Fitting a nanobody to a Bdellovibrio coiled-coil protein

A helical surface on which charged and nonpolar side chains lie close together poses a chemical problem: a binder must cover the nonpolar groups without burying charges that have no partner. The site on this target, a coiled coil domain-containing protein from Bdellovibrio, is such a surface. All structures and outcomes described here are computed predictions, and none has been measured.

Target sequence: MKQILLSILLCFSLTAFATTKEEVQQKTSEAASAAAEYSKEQKEQFQKDMDAKLSSLKQEIADLKKSASEKTGEAQKEMKEKIKSLEAQQAELKKDLARLKKSSGKAWTEMKAGMSKAWDVLSQSYAKAKEEFKESK

Starting nanobody: EVQLVESGGGLVQPGRSLTLSCAASGFTFFFGVSGWYRQAPGKQRELVAAIDNDRTNYADSVKGRFTISRDNAKNSIYLQMNSLRPEDTALYYCAANYGFDSGGQDYWGQGTQVTVSS

Here is the predicted structure of the unmutated complex.
Amino acid sequence: MKQILLSILLCFSLTAFATTKEEVQQKTSEAASAAAEYSKEQKEQFQKDMDAKLSSLKQEIADLKKSASEKTGEAQKEMKEKIKSLEAQQAELKKDLARLKKSSGKAWTEMKAGMSKAWDVLSQSYAKAKEEFKESK
Amino acid sequence: EVQLVESGGGLVQPGRSLTLSCAASGFTFFFGVSGWYRQAPGKQRELVAAIDNDRTNYADSVKGRFTISRDNAKNSIYLQMNSLRPEDTALYYCAANYGFDSGGQDYWGQGTQVTVSS
């Protein structure tokens, strides 16, 4: 039986689900014209959620730095390079969040979509790095 | 490699309580959206409870009886199940995703059995 993997988390809230469906329908039916309008509350919730997740990731990267300082040689150098890359990506996404807070309409919707994709990639990169560091002795 | 490992299932009498736990490795619950699904024999898998940051969502059939929570330090989520009924009997799965624009991978545990029977 095929799992409905893409839809497993779509039912978390009625507001988020409805917003996501409206956004997809708008882009499908009106290419390059209008994006779904988010309510003030929906915009504020996304911004708060992203800010909290970015702050938490910053703390997680700091913990990785502590672990890296306990290594020596090439293992330490490799860990530090990956950590520096994660730090740069986290910092850039935080700057993007500040710009998002100043945007509206279609620009806000497009920036939100790009930031969501960047967050997914960054989260996966962190998880992969943490696993690799755990296997490195 | 992501692993989600459920525990805490078992056989309980109606009206009793049970706490399910799910611990993650290779996935960070705080960074994503996570929750509990259940599947009874011959039925479709259904959402029970979900948590994203401070927001929670519950199936109507469990509202007021079940509570989802997250412990970031232990990288775990929990389902507190109170006032259990025979219709809560199912295989309970932990599930997670990194969130926002769901192009990411969904992750599933193997499940823990909950049986409510007198």

Residues are numbered sequentially along each chain, not by an antibody scheme. At the outset, binder Phe31 in CDR1 and Phe100 in CDR3 both rest against target Trp119, while binder Asp52 in CDR2 forms a salt bridge with target Lys53. Each variant is made from, and compared with, the best design so far, called the template.

1. Given R55E, the variant is expected to fall short of the template in binding the target. Binder Arg55 in CDR2 lies against target Gln45, whereas the variant cannot be placed reliably. The charge reversal may be unfavorable because target Asp49 already sits close to another acid, binder Asp52. The starting design remains the template.

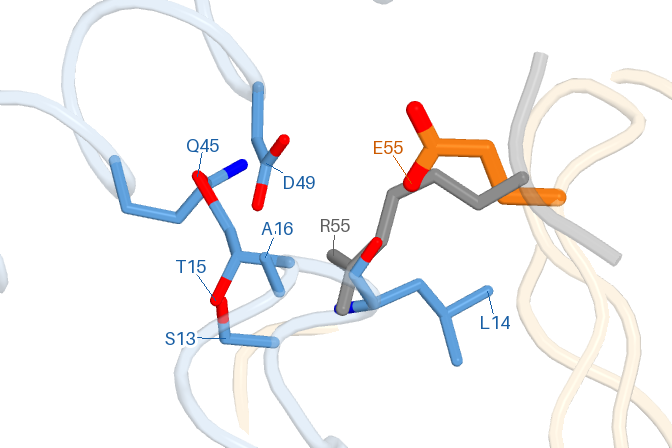
R55E is shown near target Gln45 and Asp49, with the old side chain gray, the new one orange and target residues blue. The close-ups each come from a single predicted structure, whose polar contacts are dashed; the description keeps to bonds found in a majority of the models.

2. The S34F/D106G variant is predicted to bind worse and is set aside. Binder Ser34 in CDR1 grazes target Phe12, and binder Asp106 in CDR3 contacts target Ile8. Added bulk at the first position or lost packing at the second could be responsible, but the variant's pose is too uncertain to say.

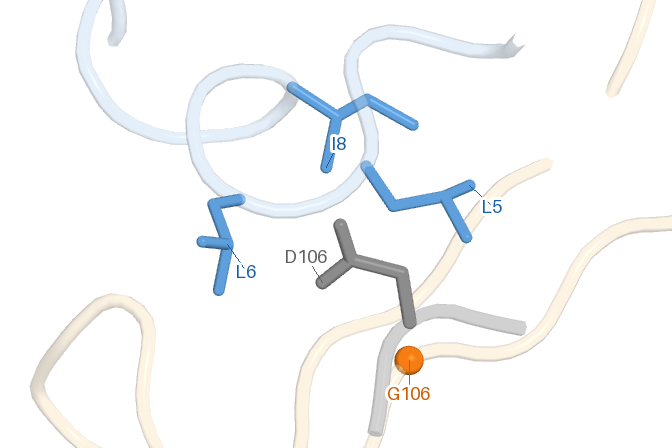
D106G appears beside target Leu5, Leu6 and Ile8, with the variant laid onto the earlier pose.

3. If V33F/R55L is applied, predicted binding goes down, so the template stands. Binder Val33 in CDR1 touches target Phe12, where a larger ring might be crowded, and leucine removes the binder's positive charge beside target Gln45. No dependable pose is available to separate these effects.

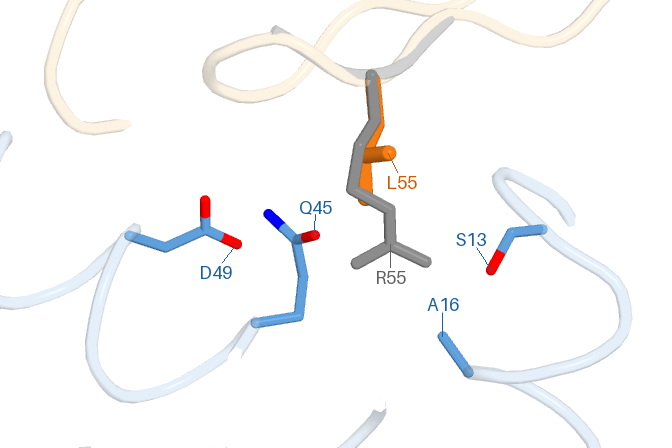
R55L appears near target Gln45 and Asp49, with the variant laid onto the earlier pose.

4. Given N53R/S102Y, the variant is expected to roughly equal the template, which is retained. Binder Asn53 in CDR2 hydrogen bonds to target Asp49, while binder Ser102 in CDR3 has no steady partner. Arginine could in principle also pair with that acid, but where the new side chains sit is unresolved.

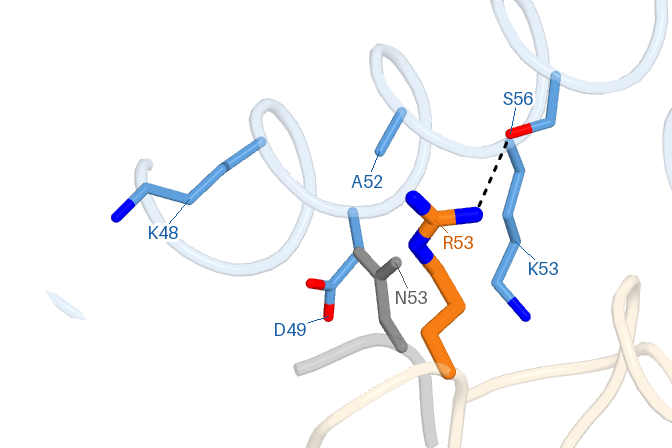
N53R is shown with target Asp49, Ala52 and Lys53.

5. The F31L/V33E variant is predicted to bind far better and becomes the template. Binder Leu31 keeps the phenylalanine's packing against target Leu57, Trp119 and Tyr126 and its backbone hydrogen bonds to Lys53 and Trp119, but releases Ser56 and Glu60. Binder Glu33 leaves target Phe12 and only brushes Ser7 and Lys53. As the nanobody shifts, its Phe30 reaches target Glu60, and target Ser116 gains both a backbone hydrogen bond with binder Phe100 and packing from binder Ser102. This reseating plausibly explains the gain, though neither mutation can be credited alone.

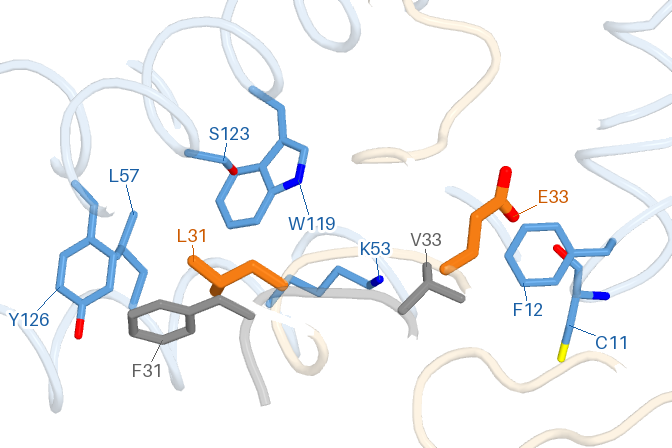
F31L/V33E is shown among target Phe12, Lys53, Leu57, Trp119 and Tyr126.

6. If L31M/D101F is applied, predicted binding drops sharply, and neither mutation is kept. Binder Met31 preserves the leucine's packing but loses the backbone bond to target Lys53. In CDR3, Phe101 meets target Phe46 and Lys112, where the aspartate made only glancing contacts. However, binder Phe100 and Ser102 both let go of target Ser116, a loss that may outweigh the new packing.

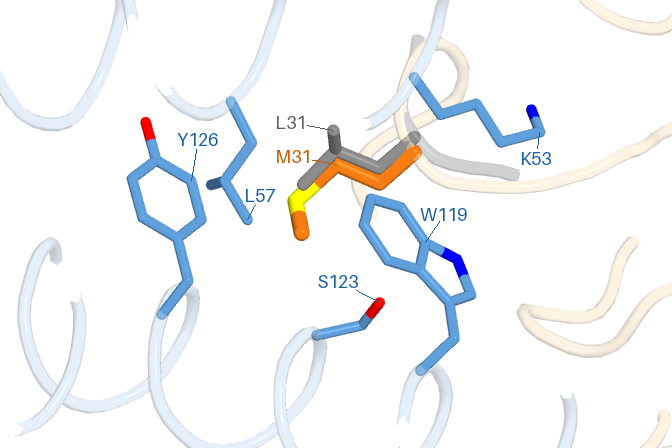
L31M is shown with target Lys53, Leu57, Trp119 and Tyr126.

7. Given Y98F/F100R, the variant is expected to fall far short of the template and is discarded. Binder Tyr98 in CDR3 lies along target Ser123 and Gln124, and binder Phe100 nestles among target residues including Phe46, Met50, Lys53 and Trp119. The variant has no trustworthy pose. Placing a positive charge among nonpolar groups and beside a lysine is probably costly, although the missing tyrosine hydroxyl may also matter.

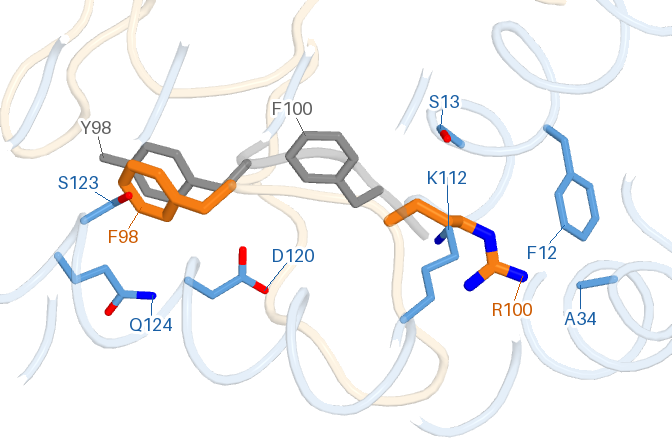
Y98F/F100R is shown with target Lys112, Asp120, Ser123 and Gln124.

8. The N97L/S102H variant is predicted to bind far worse, leaving the template unchanged. Binder position 97 in CDR3 makes no lasting target contact with either side chain. Binder His102 gives up the serine's contact with target Ser116, and the backbone bond from binder Phe100 to that residue disappears too. Either mutation might have disturbed the seating of the loop.

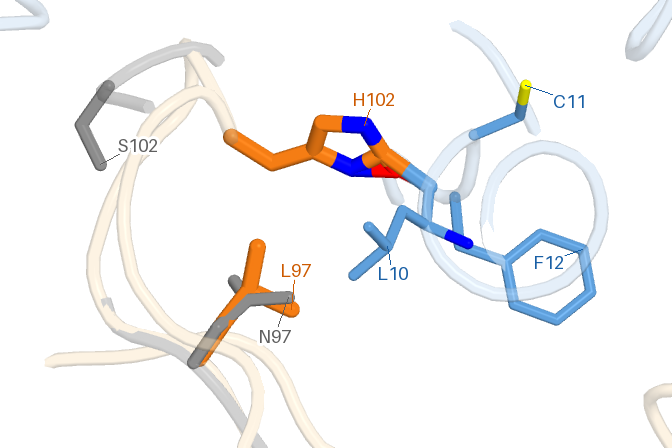
N97L/S102H appears with target Leu10, Cys11 and Phe12, with the old binder laid onto the new pose.

9. If T28V/Q105K is applied, predicted binding goes up, and both mutations enter the template. Binder Thr28 in CDR1 only skims target Tyr126 and Ala127, whereas Val28 settles against both in an adjusted pose. Exchanging a hydroxyl for a methyl group should suit those largely nonpolar neighbors. Binder position 105 in CDR3 has no steady contact before or after, but an indirect contribution cannot be excluded.

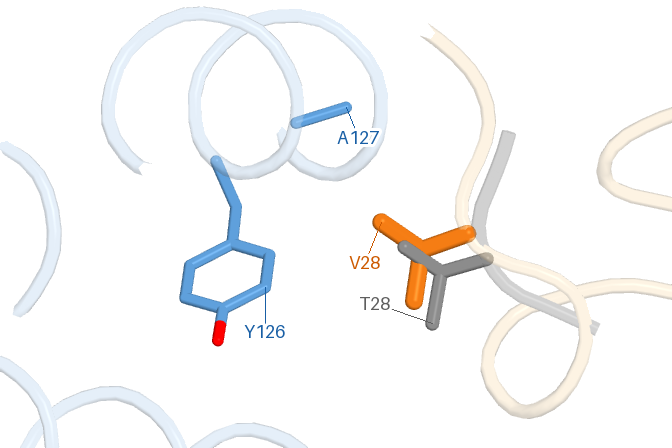
T28V is shown beside target Tyr126 and Ala127.

10. Given Y98F/D101L, the variant is expected to bind far more weakly than the template and is dropped. Binder Tyr98 bonds to target Trp119 through its backbone, which phenylalanine could also do, and binder Asp101 scarcely reaches target Lys112. These contacts do not explain so large a loss, and the new pose is uncertain.

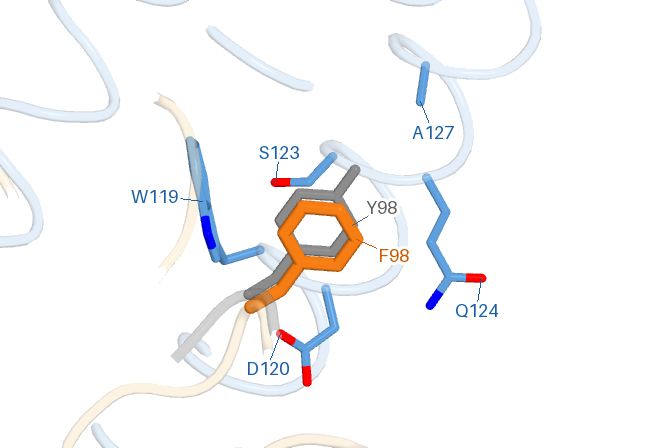
Y98F is shown with target Trp119, Asp120, Ser123 and Gln124.

11. The R55G/Y107L variant is predicted to bind far worse and is not kept. In the current template, binder Arg55 forms a salt bridge with target Asp49, while binder Tyr107 in CDR3 lightly touches target Gln124. Glycine cannot supply that bridge and may loosen CDR2, though without a reliable pose the share of each mutation is unknown.

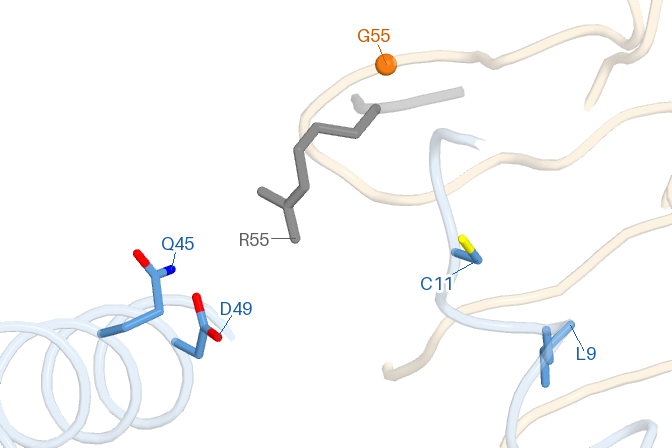
R55G is shown near target Gln45 and Asp49.

12. If L31M/E33V is applied, predicted binding declines, so the template stays. Binder Met31 reproduces the leucine's contacts. Binder Val33 lies against target Phe12 and Phe17, whereas the glutamate merely grazed Ser13 and Leu14. The nanobody moves, gaining framework contacts with target Thr15 and Ala16, but its Phe100 loses backbone bonds to target Lys112 and Ser116, and its Ser102 disengages. Contact near the target's amino terminus may thus come at the expense of CDR3.

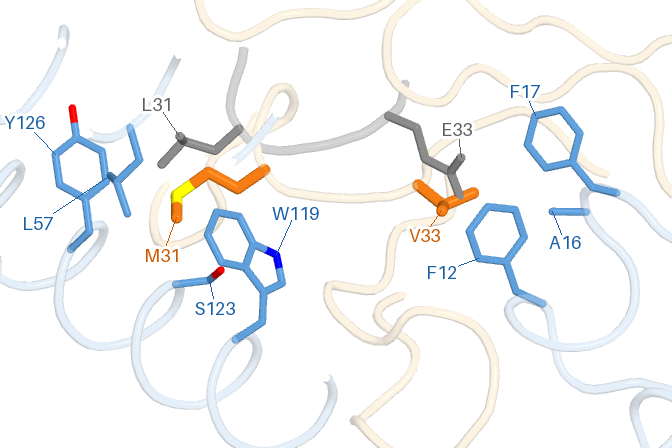
L31M/E33V is shown with target Phe12, Phe17, Leu57 and Trp119.

13. Given N53W/S102D, the variant is expected to fall far below the template and is set aside. Binder Trp53 covers target Ala52, Lys53 and Ser56, where the asparagine made only faint contacts. Binder Asp102 trades target Ser116 for a salt bridge with Lys112. Meanwhile, binder Phe100 loses its packing against target Asp49 and its backbone bond to Ser116, suggesting that the new interactions displace more useful ones.

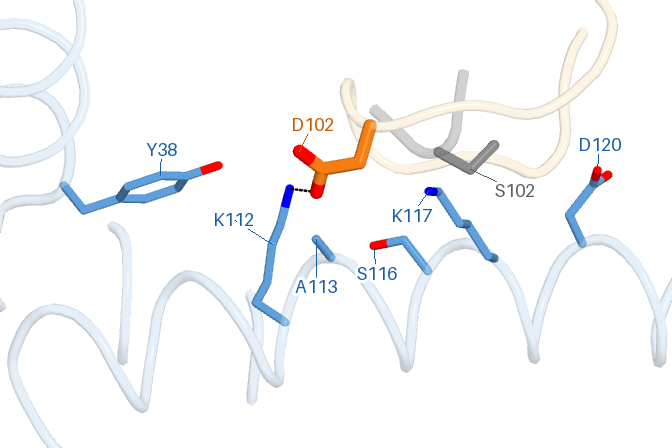
S102D is shown with target Lys112, Ala113 and Ser116.

14. The F30V variant is predicted to bind better and becomes the template. Binder Val30 in CDR1 touches target Ser56 and Glu60, as the phenylalanine did. The pose adjusts, bringing binder Leu31 against target Ser56 and binder Asn53 against target Lys53. Here a single mutation accounts for the gain, perhaps because the smaller side chain lets its neighbors approach the helix.

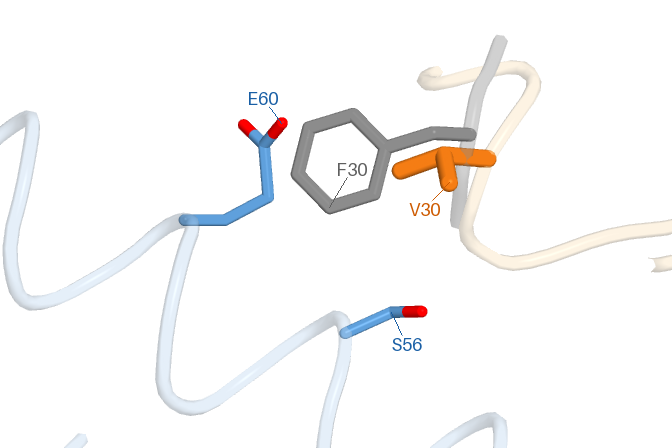
F30V is shown beside target Ser56 and Glu60.

15. If L31M/D101F is applied to this newer template, predicted binding falls steeply, and the pair is rejected. Binder Met31 lacks the leucine's contact with target Ser56, and binder Val30 withdraws from it too. Binder Phe101 replaces a faint contact at target Lys112 with packing against Ser116 and Lys117, while binder Ser102 loses its hold on Ser116. The added ring may compete with the serine for that surface.

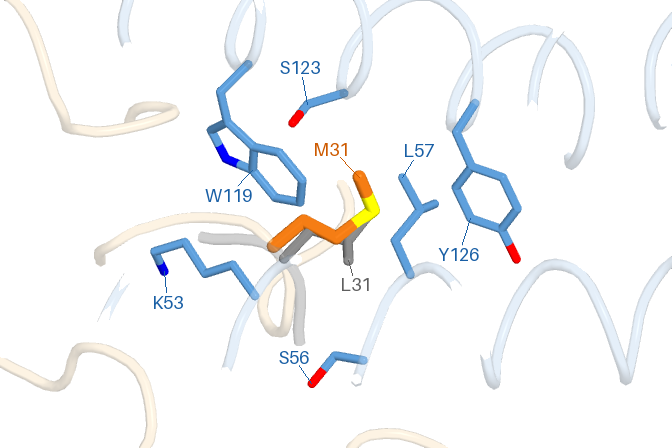
L31M is shown with target Ser56, Leu57, Trp119 and Tyr126.

The best design overall is variant 14, which carries T28V/F30V/F31L/V33E/Q105K and is predicted, with a confidently modelled interface, to bind far better than the starting nanobody.

Final sequence: EVQLVESGGGLVQPGRSLTLSCAASGFVFVLGESGWYRQAPGKQRELVAAIDNDRTNYADSVKGRFTISRDNAKNSIYLQMNSLRPEDTALYYCAANYGFDSGGKDYWGQGTQVTVSS

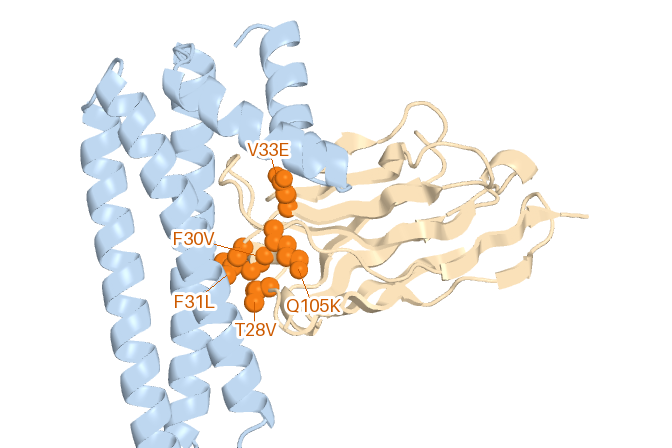
The whole final complex is shown with the target pale blue, the binder pale orange and the side chains that differ from the start as orange spheres.

For this target, the predictions favor compact aliphatic side chains in CDR1: valine at binder position 28 against target Tyr126 and Ala127, valine at 30 against Ser56 and Glu60, and leucine at 31 against Leu57, Trp119 and Tyr126. Glutamate at binder position 33 accompanies them, though only Val30 was tested alone. In CDR2 they favor complementary charges, with binder Asp52 opposite target Lys53 and binder Arg55 opposite target Asp49. In CDR3 they favor keeping Tyr98 along target Ser123 and Gln124, the ring of binder Phe100 among target Phe46, Met50 and Trp119, and the small binder Ser102 beside target Ser116.

The predictions discourage removing the positive charge at binder position 55. On the evidence of paired mutations, they also discourage methionine at 31, phenylalanine at 98, arginine at 100 and large nonpolar groups at 101. Above all, they disfavor new contacts that come at the cost of CDR3's hold on target Ser116.